Scientist: A leucine on a strand of methylmalonyl-CoA epimerase sits where this nanobody's CDR1, CDR2 and framework meet. Numbering runs sequentially along each chain, rather than by an antibody scheme.

The target is: MKIVKIDHIGIAVRALDEIDPALRELLAASGVPHEEVVEDQGVKTTSYRAGESGLEFLETLDEENGPVAKYLAKRGPGLHHVCLRVDDLEETLAHLKERGVQLIDEKPRLGAGGCRIAFIHPRSAGGILIELSAPAS

The starting binder is: EVQLVESGGGLVQPGRSLTLSCAASGHTFSNYVMGWYRQAPGKQRELVAAIDNGETDYADSVKGRFTISRDNAKNSIYLQMNSLRPEDTALYYCAAAPRHFSPDLYWGQGTQVTVSS

The two are predicted to dock like this:
Amino acid sequence: MKIVKIDHIGIAVRALDEIDPALRELLAASGVPHEEVVEDQGVKTTSYRAGESGLEFLETLDEENGPVAKYLAKRGPGLHHVCLRVDDLEETLAHLKERGVQLIDEKPRLGAGGCRIAFIHPRSAGGILIELSAPAS
Amino acid sequence: EVQLVESGGGLVQPGRSLTLSCAASGHTFSNYVMGWYRQAPGKQRELVAAIDNGETDYADSVKGRFTISRDNAKNSIYLQMNSLRPEDTALYYCAAAPRHFSPDLYWGQGTQVTVSS
């Protein structure tokens, strides 16, 4: 079992235009960012490629509801989550559980794009929500 | 918020087939990764099959026997279960996961499948 890469880092922001235009231009130098509106969560995402990893900026479209709105209200802009790609999700989860790591998901579950995921509880990760992912088997 | 209702469970003999259905309510059906889980007596709930925009994933124990499918017009997913075995006996749950950044899952109440002679 090993971490293969950082798949992406999710960053909560109040508005994308609060990021300096020169920095946004640098981020876009690796390609046009992917934008998506996640209507059921009230979130707009803007994802930039950084090598094999992504930087995913999360803007809330709903000031009262949803995970990003809740994060912003409680903590302000900042690191929302880190997604780590692993080579064997079931083996990794079993190992972490055996070592006493607090897991939100003790077994893999359904993720985006048909991949398998599991979340580590922030208490075991310095307050950061960590997502583990593996490709569909 | 999504609500899920399963149907199609029952008692079947080994080697036979059964189709499970899950109707999702809500105008954002396409915003979820959809799937089927099962829980056999004395075991933990496990992923059986998942579908997202045409991409699928299956548990090794059901590959080649089970097929997940989706009908966006009816806001429904299906699990076609062929060549059923006693080991497939379980309570089957429909599940929906937001595509992004939320650890929450939404569950149906489950439909029982019993494979016995």

Colleague: The structures and binding changes are all computed from modelled interfaces, and none is measured. Each design is compared with the best so far, the template.

Scientist: Binder V33, in CDR1, rests against that leucine, target L110, and neighbouring G111 and A112. What does V33M do?

Colleague: Predicted affinity is lower, so valine stays. No reliable pose emerges, but methionine may be too long to fit against this strand.

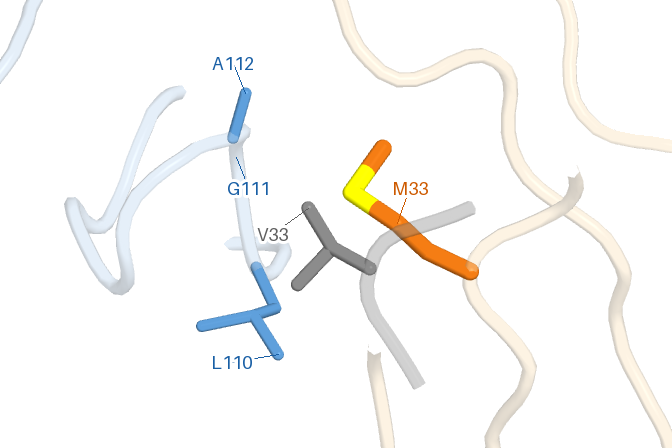
V33M is shown near target L110, G111 and A112, with the old side chain gray, the new orange and the target blue. Dashes in these pictures mark polar contacts in a single prediction; the text goes by what most predictions agree on, which may be fewer bonds.

Scientist: And N31S, where the CDR1 asparagine touches target D40?

Colleague: It is predicted to be neutral, leaving the template unchanged. Serine also touches D40, which suggests the amide is dispensable.

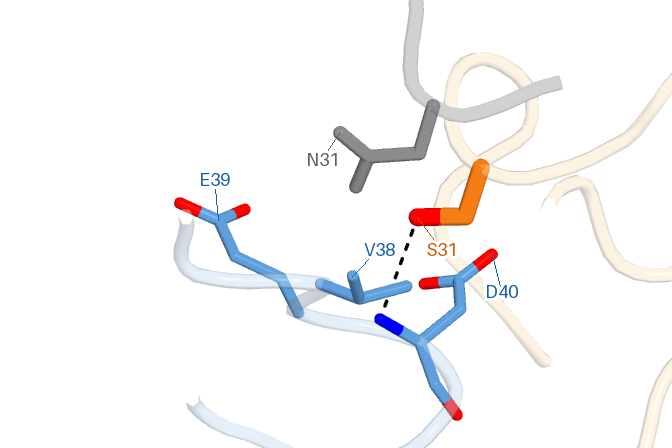
N31S is shown beside target V38, E39 and D40.

Scientist: What about N31S+A50M+E55R? Besides N31 at target D40, this changes CDR2, where A50 meets target L110 and E55 meets target G113.

Colleague: It ranks higher and becomes the template. M50 reaches across target L110, G114, C115 and R116, R55 stays against G113, and S31 grazes target V37. Since N31S alone changes little, the CDR2 pair probably contributes, perhaps through methionine filling space that alanine leaves empty.

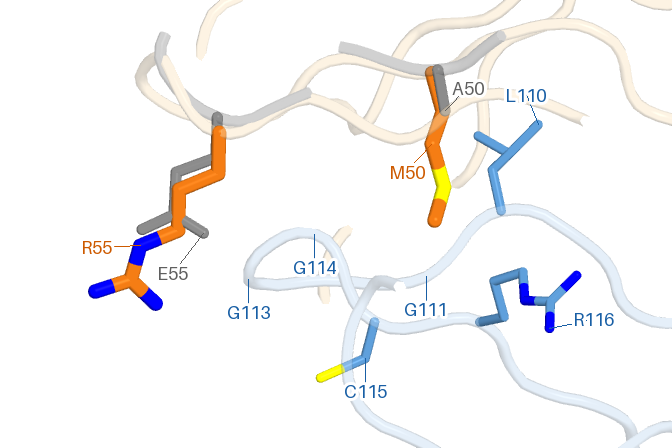
A50M and E55R appear with target L110, G111 and G113 through R116.

Scientist: Binder H27 contacts target D40, M50 covers that L110 patch, and CDR3's L105 lies against target R109 and L110. How does H27F+M50A+L105E fare?

Colleague: It is predicted to be severely damaging and is dropped. The pose is uncertain. Losing two hydrophobic side chains around L110 could be responsible, though no edit is isolated.

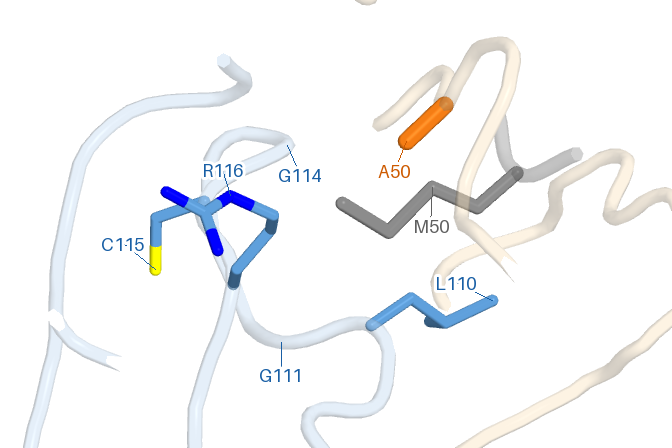
M50A appears with target L110, G111, G114, C115 and R116.

Scientist: What of R55L, where the binder's arginine lies against target G113?

Colleague: It ranks lower, so arginine remains. Leucine still touches G113, and the contacts offer no clear explanation. Possibly this loop's exposed backbone prefers a polar neighbour.

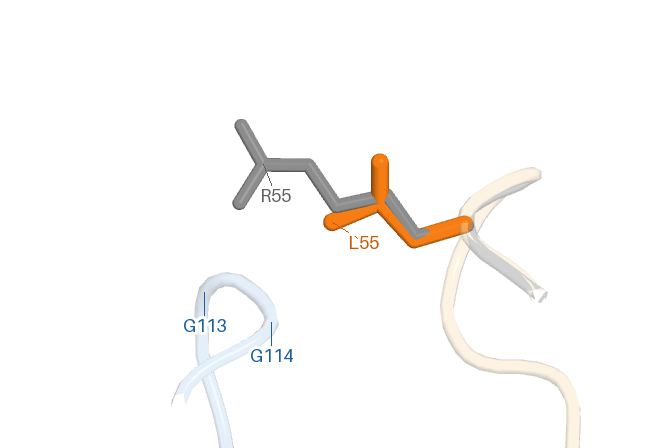
R55L is shown by target G113 and G114, with the old binder laid onto the new pose.

Scientist: Consider R55L+R99W+F101V. Beyond R55 at G113, binder R99 forms a salt bridge with target E36, and F101 nestles among target V43, L58, P67, V68, H80 and H81.

Colleague: Predicted affinity is far lower, and the template holds. There is no trustworthy pose to inspect. Tryptophan cannot keep the salt bridge, which may add to the cost of R55L, while valine's share is unknown.

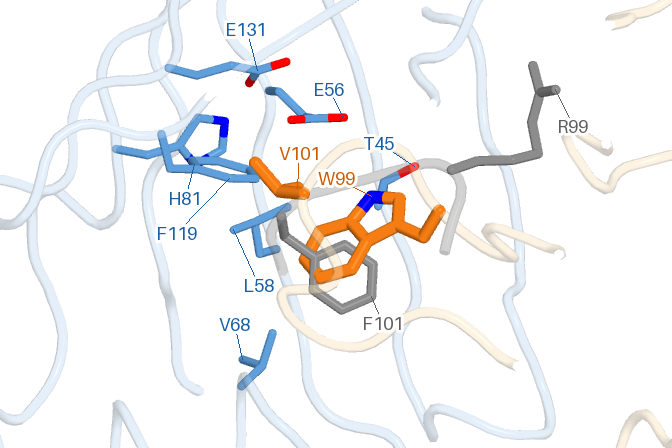
F101V and R99W are drawn with target residues including E56, L58, H81 and E131.

Scientist: In CDR2, D57 pairs with the charge of target R116, touches A136 and hydrogen-bonds to S137. What happens with D57F?

Colleague: That edit is predicted to be advantageous and is carried forward. F57 lies against R116, as does binder framework L47 now. An aromatic face may suit this arginine better than an exposed salt bridge, for which water competes.

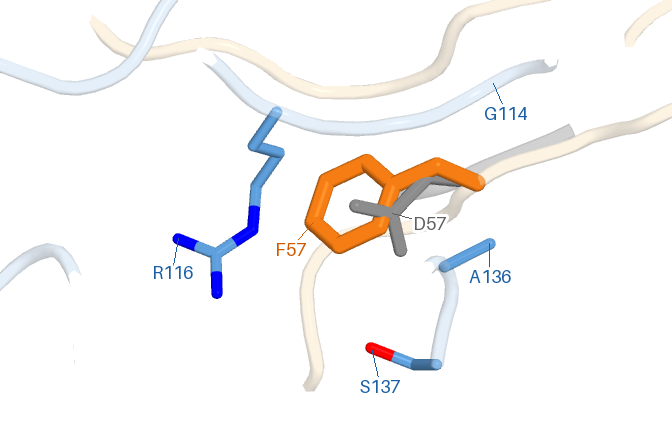
D57F is shown with target G114, R116, A136 and S137.

Scientist: And D52T? This CDR2 aspartate touches target A112 and G113, hydrogen-bonding to the latter's backbone.

Colleague: It ranks far lower, so D52 stays. The binder cannot be placed with confidence. Branched threonine probably lacks the reach or geometry for that backbone bond.

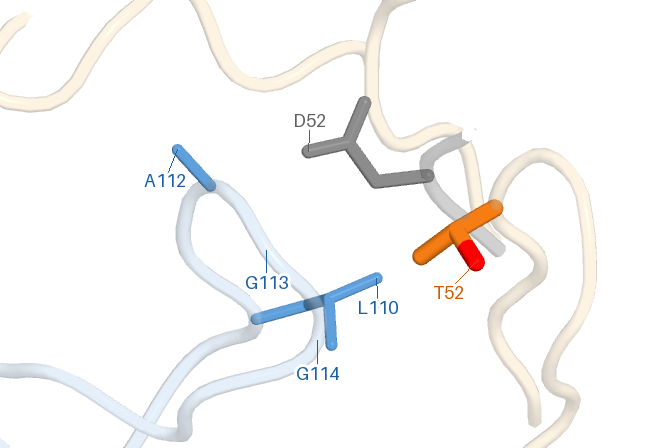
D52T is drawn near target L110, A112, G113 and G114.

Scientist: CDR3's F101 currently contacts target V43, L58, P67 and H80. How about F101S?

Colleague: Predicted affinity is far higher, making this the template. S101 hydrogen-bonds to target H81 and E131, while binder H27 and S31 gain bonds around target D40. Despite its hydrophobic residues, the pocket seems to reward a small hydroxyl that can approach its polar groups.

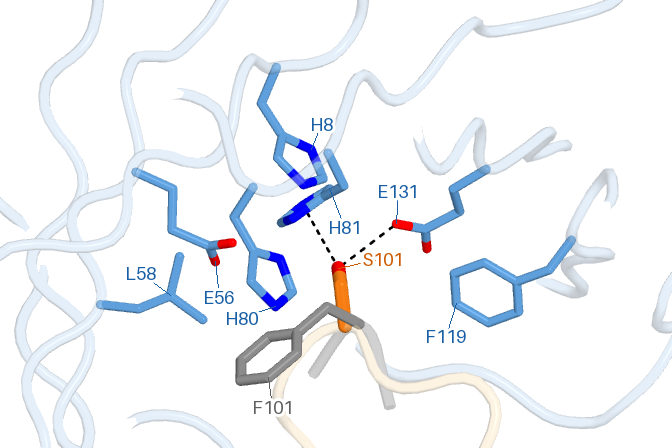
F101S appears among target residues including L58, H80, H81 and E131.

Scientist: Binder M34 only brushes target L110. What does M34F do?

Colleague: The ranking is about the same, and methionine is retained. Phenylalanine also just skims L110, so this position seems peripheral.

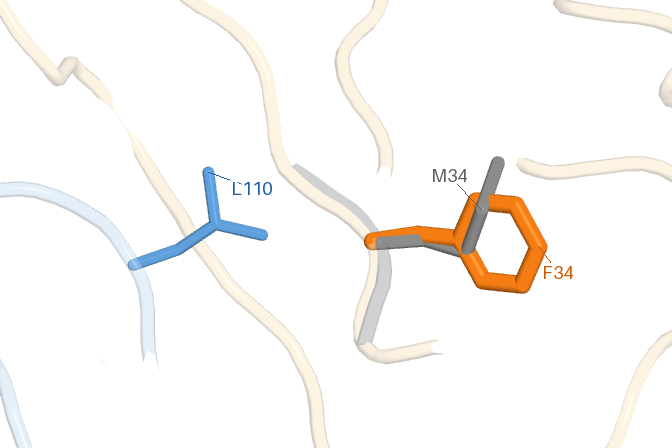
M34F is shown with target L110.

Scientist: Binder S31 now hydrogen-bonds to the backbone of target E39 and D40. What about S31R?

Colleague: It is predicted to be deleterious, so serine stays. Arginine bonds instead to target V37's backbone and leans on V38, while binder H27 loses a bond to D40. Its bulk may disturb CDR1, and the nearby acids supply no salt bridge in return.

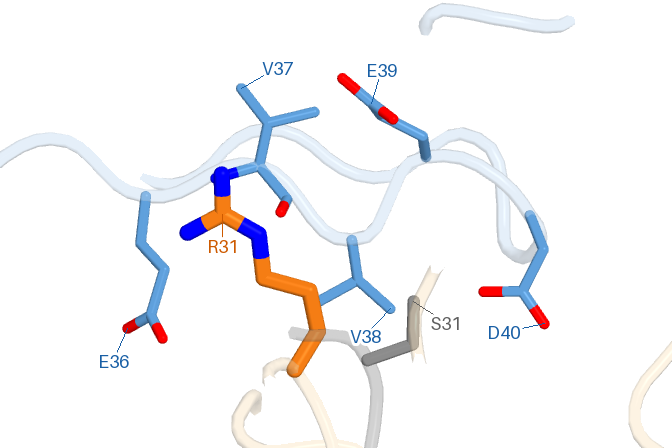
S31R is drawn along target E36 through D40.

Scientist: Take S30D+P98L+D104R. Binder S30 grazes target E36 through V38, P98 rests on target Q41, and D104 hardly reaches target R109.

Colleague: This design ranks lower and is set aside. L98 touches target V38 and Q41, R104 remains marginal, and D30 has no stable partner. Binder H27 and S31 lose hydrogen bonds, perhaps because D30 is repelled by the acidic patch or because removing proline loosens CDR3.

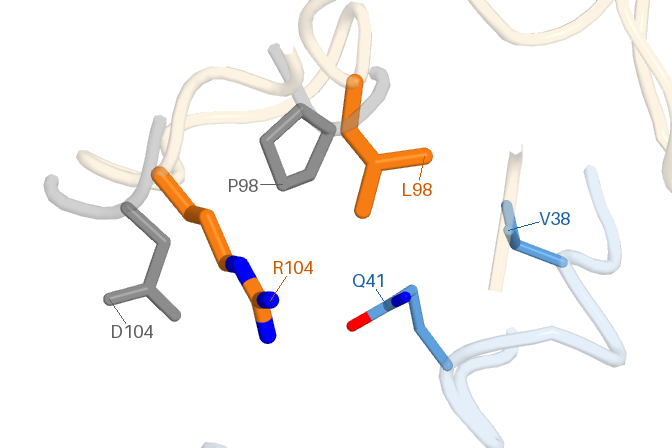
P98L and D104R appear with target V38 and Q41.

Scientist: What about H27F+S31N+R99K? Binder H27 and S31 both bond to target D40, and R99 has its salt bridge to target E36.

Colleague: Predicted affinity is much lower, so the template stands. F27 scarcely meets D40, N31 bonds to target V37's backbone, and K99 touches target E36 and A112 without the bridge. The combined loss of polar contacts is a plausible cause.

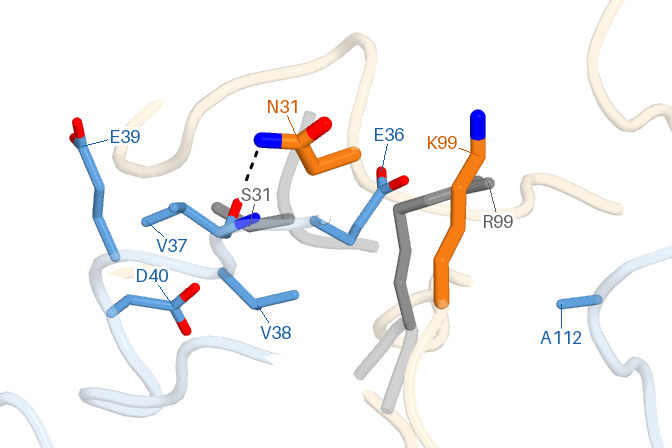
S31N and R99K are shown with target E36 through D40 and A112.

Scientist: And M50A+P103L+L105Q? Binder M50 touches target L110, and L105 touches target R109. P103 sits against target I104 and F119, its backbone bonding to R109.

Colleague: The combination is predicted to be strongly deleterious and is not kept. The pose shifts, with L103 moving to target V38 and V43. A50 still meets L110, but Q105 only brushes R109 and L110. Proline may help shape CDR3, though these edits cannot be judged separately.

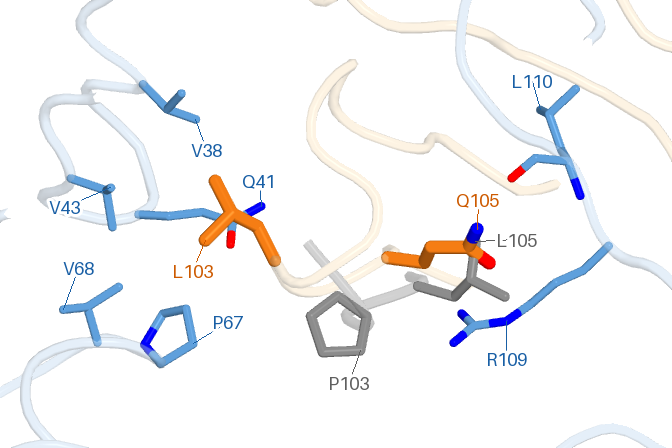
P103L and L105Q are shown with target residues including V38, V43, R109 and L110, with the old binder laid onto the new pose.

Scientist: Binder G26 makes glancing contact with target D40. How does G26K fare?

Colleague: It is predicted to be tolerated, with no real gain, so glycine stays. Lysine finds no lasting partner. Binder S31 trades its bonds for one to target V37, and Y32 gains one to D40, changes that may offset each other.

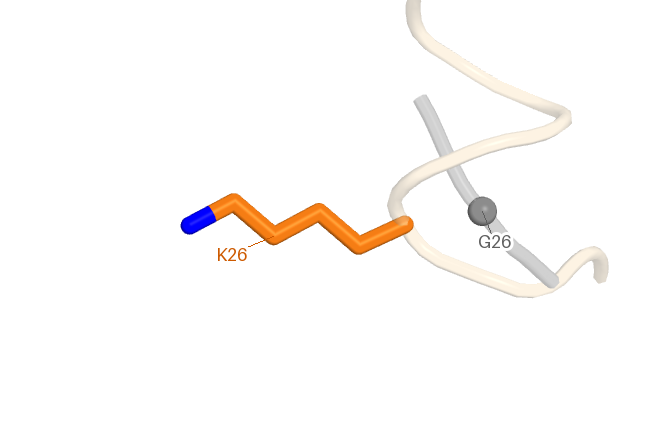
G26K is shown with the old binder laid onto the new pose and no target residue close enough to draw.

Scientist: Which design ranks highest overall?

Colleague: It is N31S+A50M+E55R+D57F+F101S, with a confidently modelled interface and predicted affinity far above the start.

Its sequence is: EVQLVESGGGLVQPGRSLTLSCAASGHTFSSYVMGWYRQAPGKQRELVAMIDNGRTFYADSVKGRFTISRDNAKNSIYLQMNSLRPEDTALYYCAAAPRHSSPDLYWGQGTQVTVSS

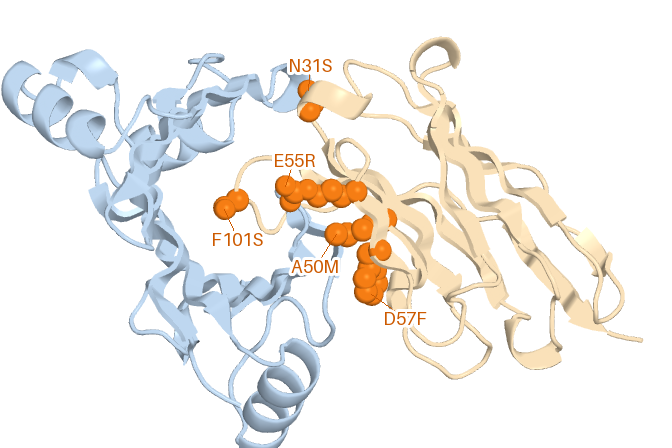
The whole final complex shows the target in pale blue, the binder in pale orange and side chains differing from the start as orange spheres.

Scientist: So what does this target want from a binder?

Colleague: The predictions favor hydrophobic cover around target L110, with binder M50 and framework Y37 against it and compact V33 alongside. They favor aromatic F57 against target R116, and D52 and R55 bonding to the backbone of target G113.

In CDR3, they favor small, polar S101 at target H81 and E131, the largest gain from a lone edit. R99 at target E36, P103 at target I104 and F119, and L105 at target R109 also look worth keeping, though that evidence comes from combined edits. In CDR1, H27 and a small polar residue at 31 suit the region around target D40.

The predictions argue against a longer side chain at binder position 33, arginine at 31, threonine at 52 and leucine at 55, and against removing several polar contacts or hydrophobic anchors together.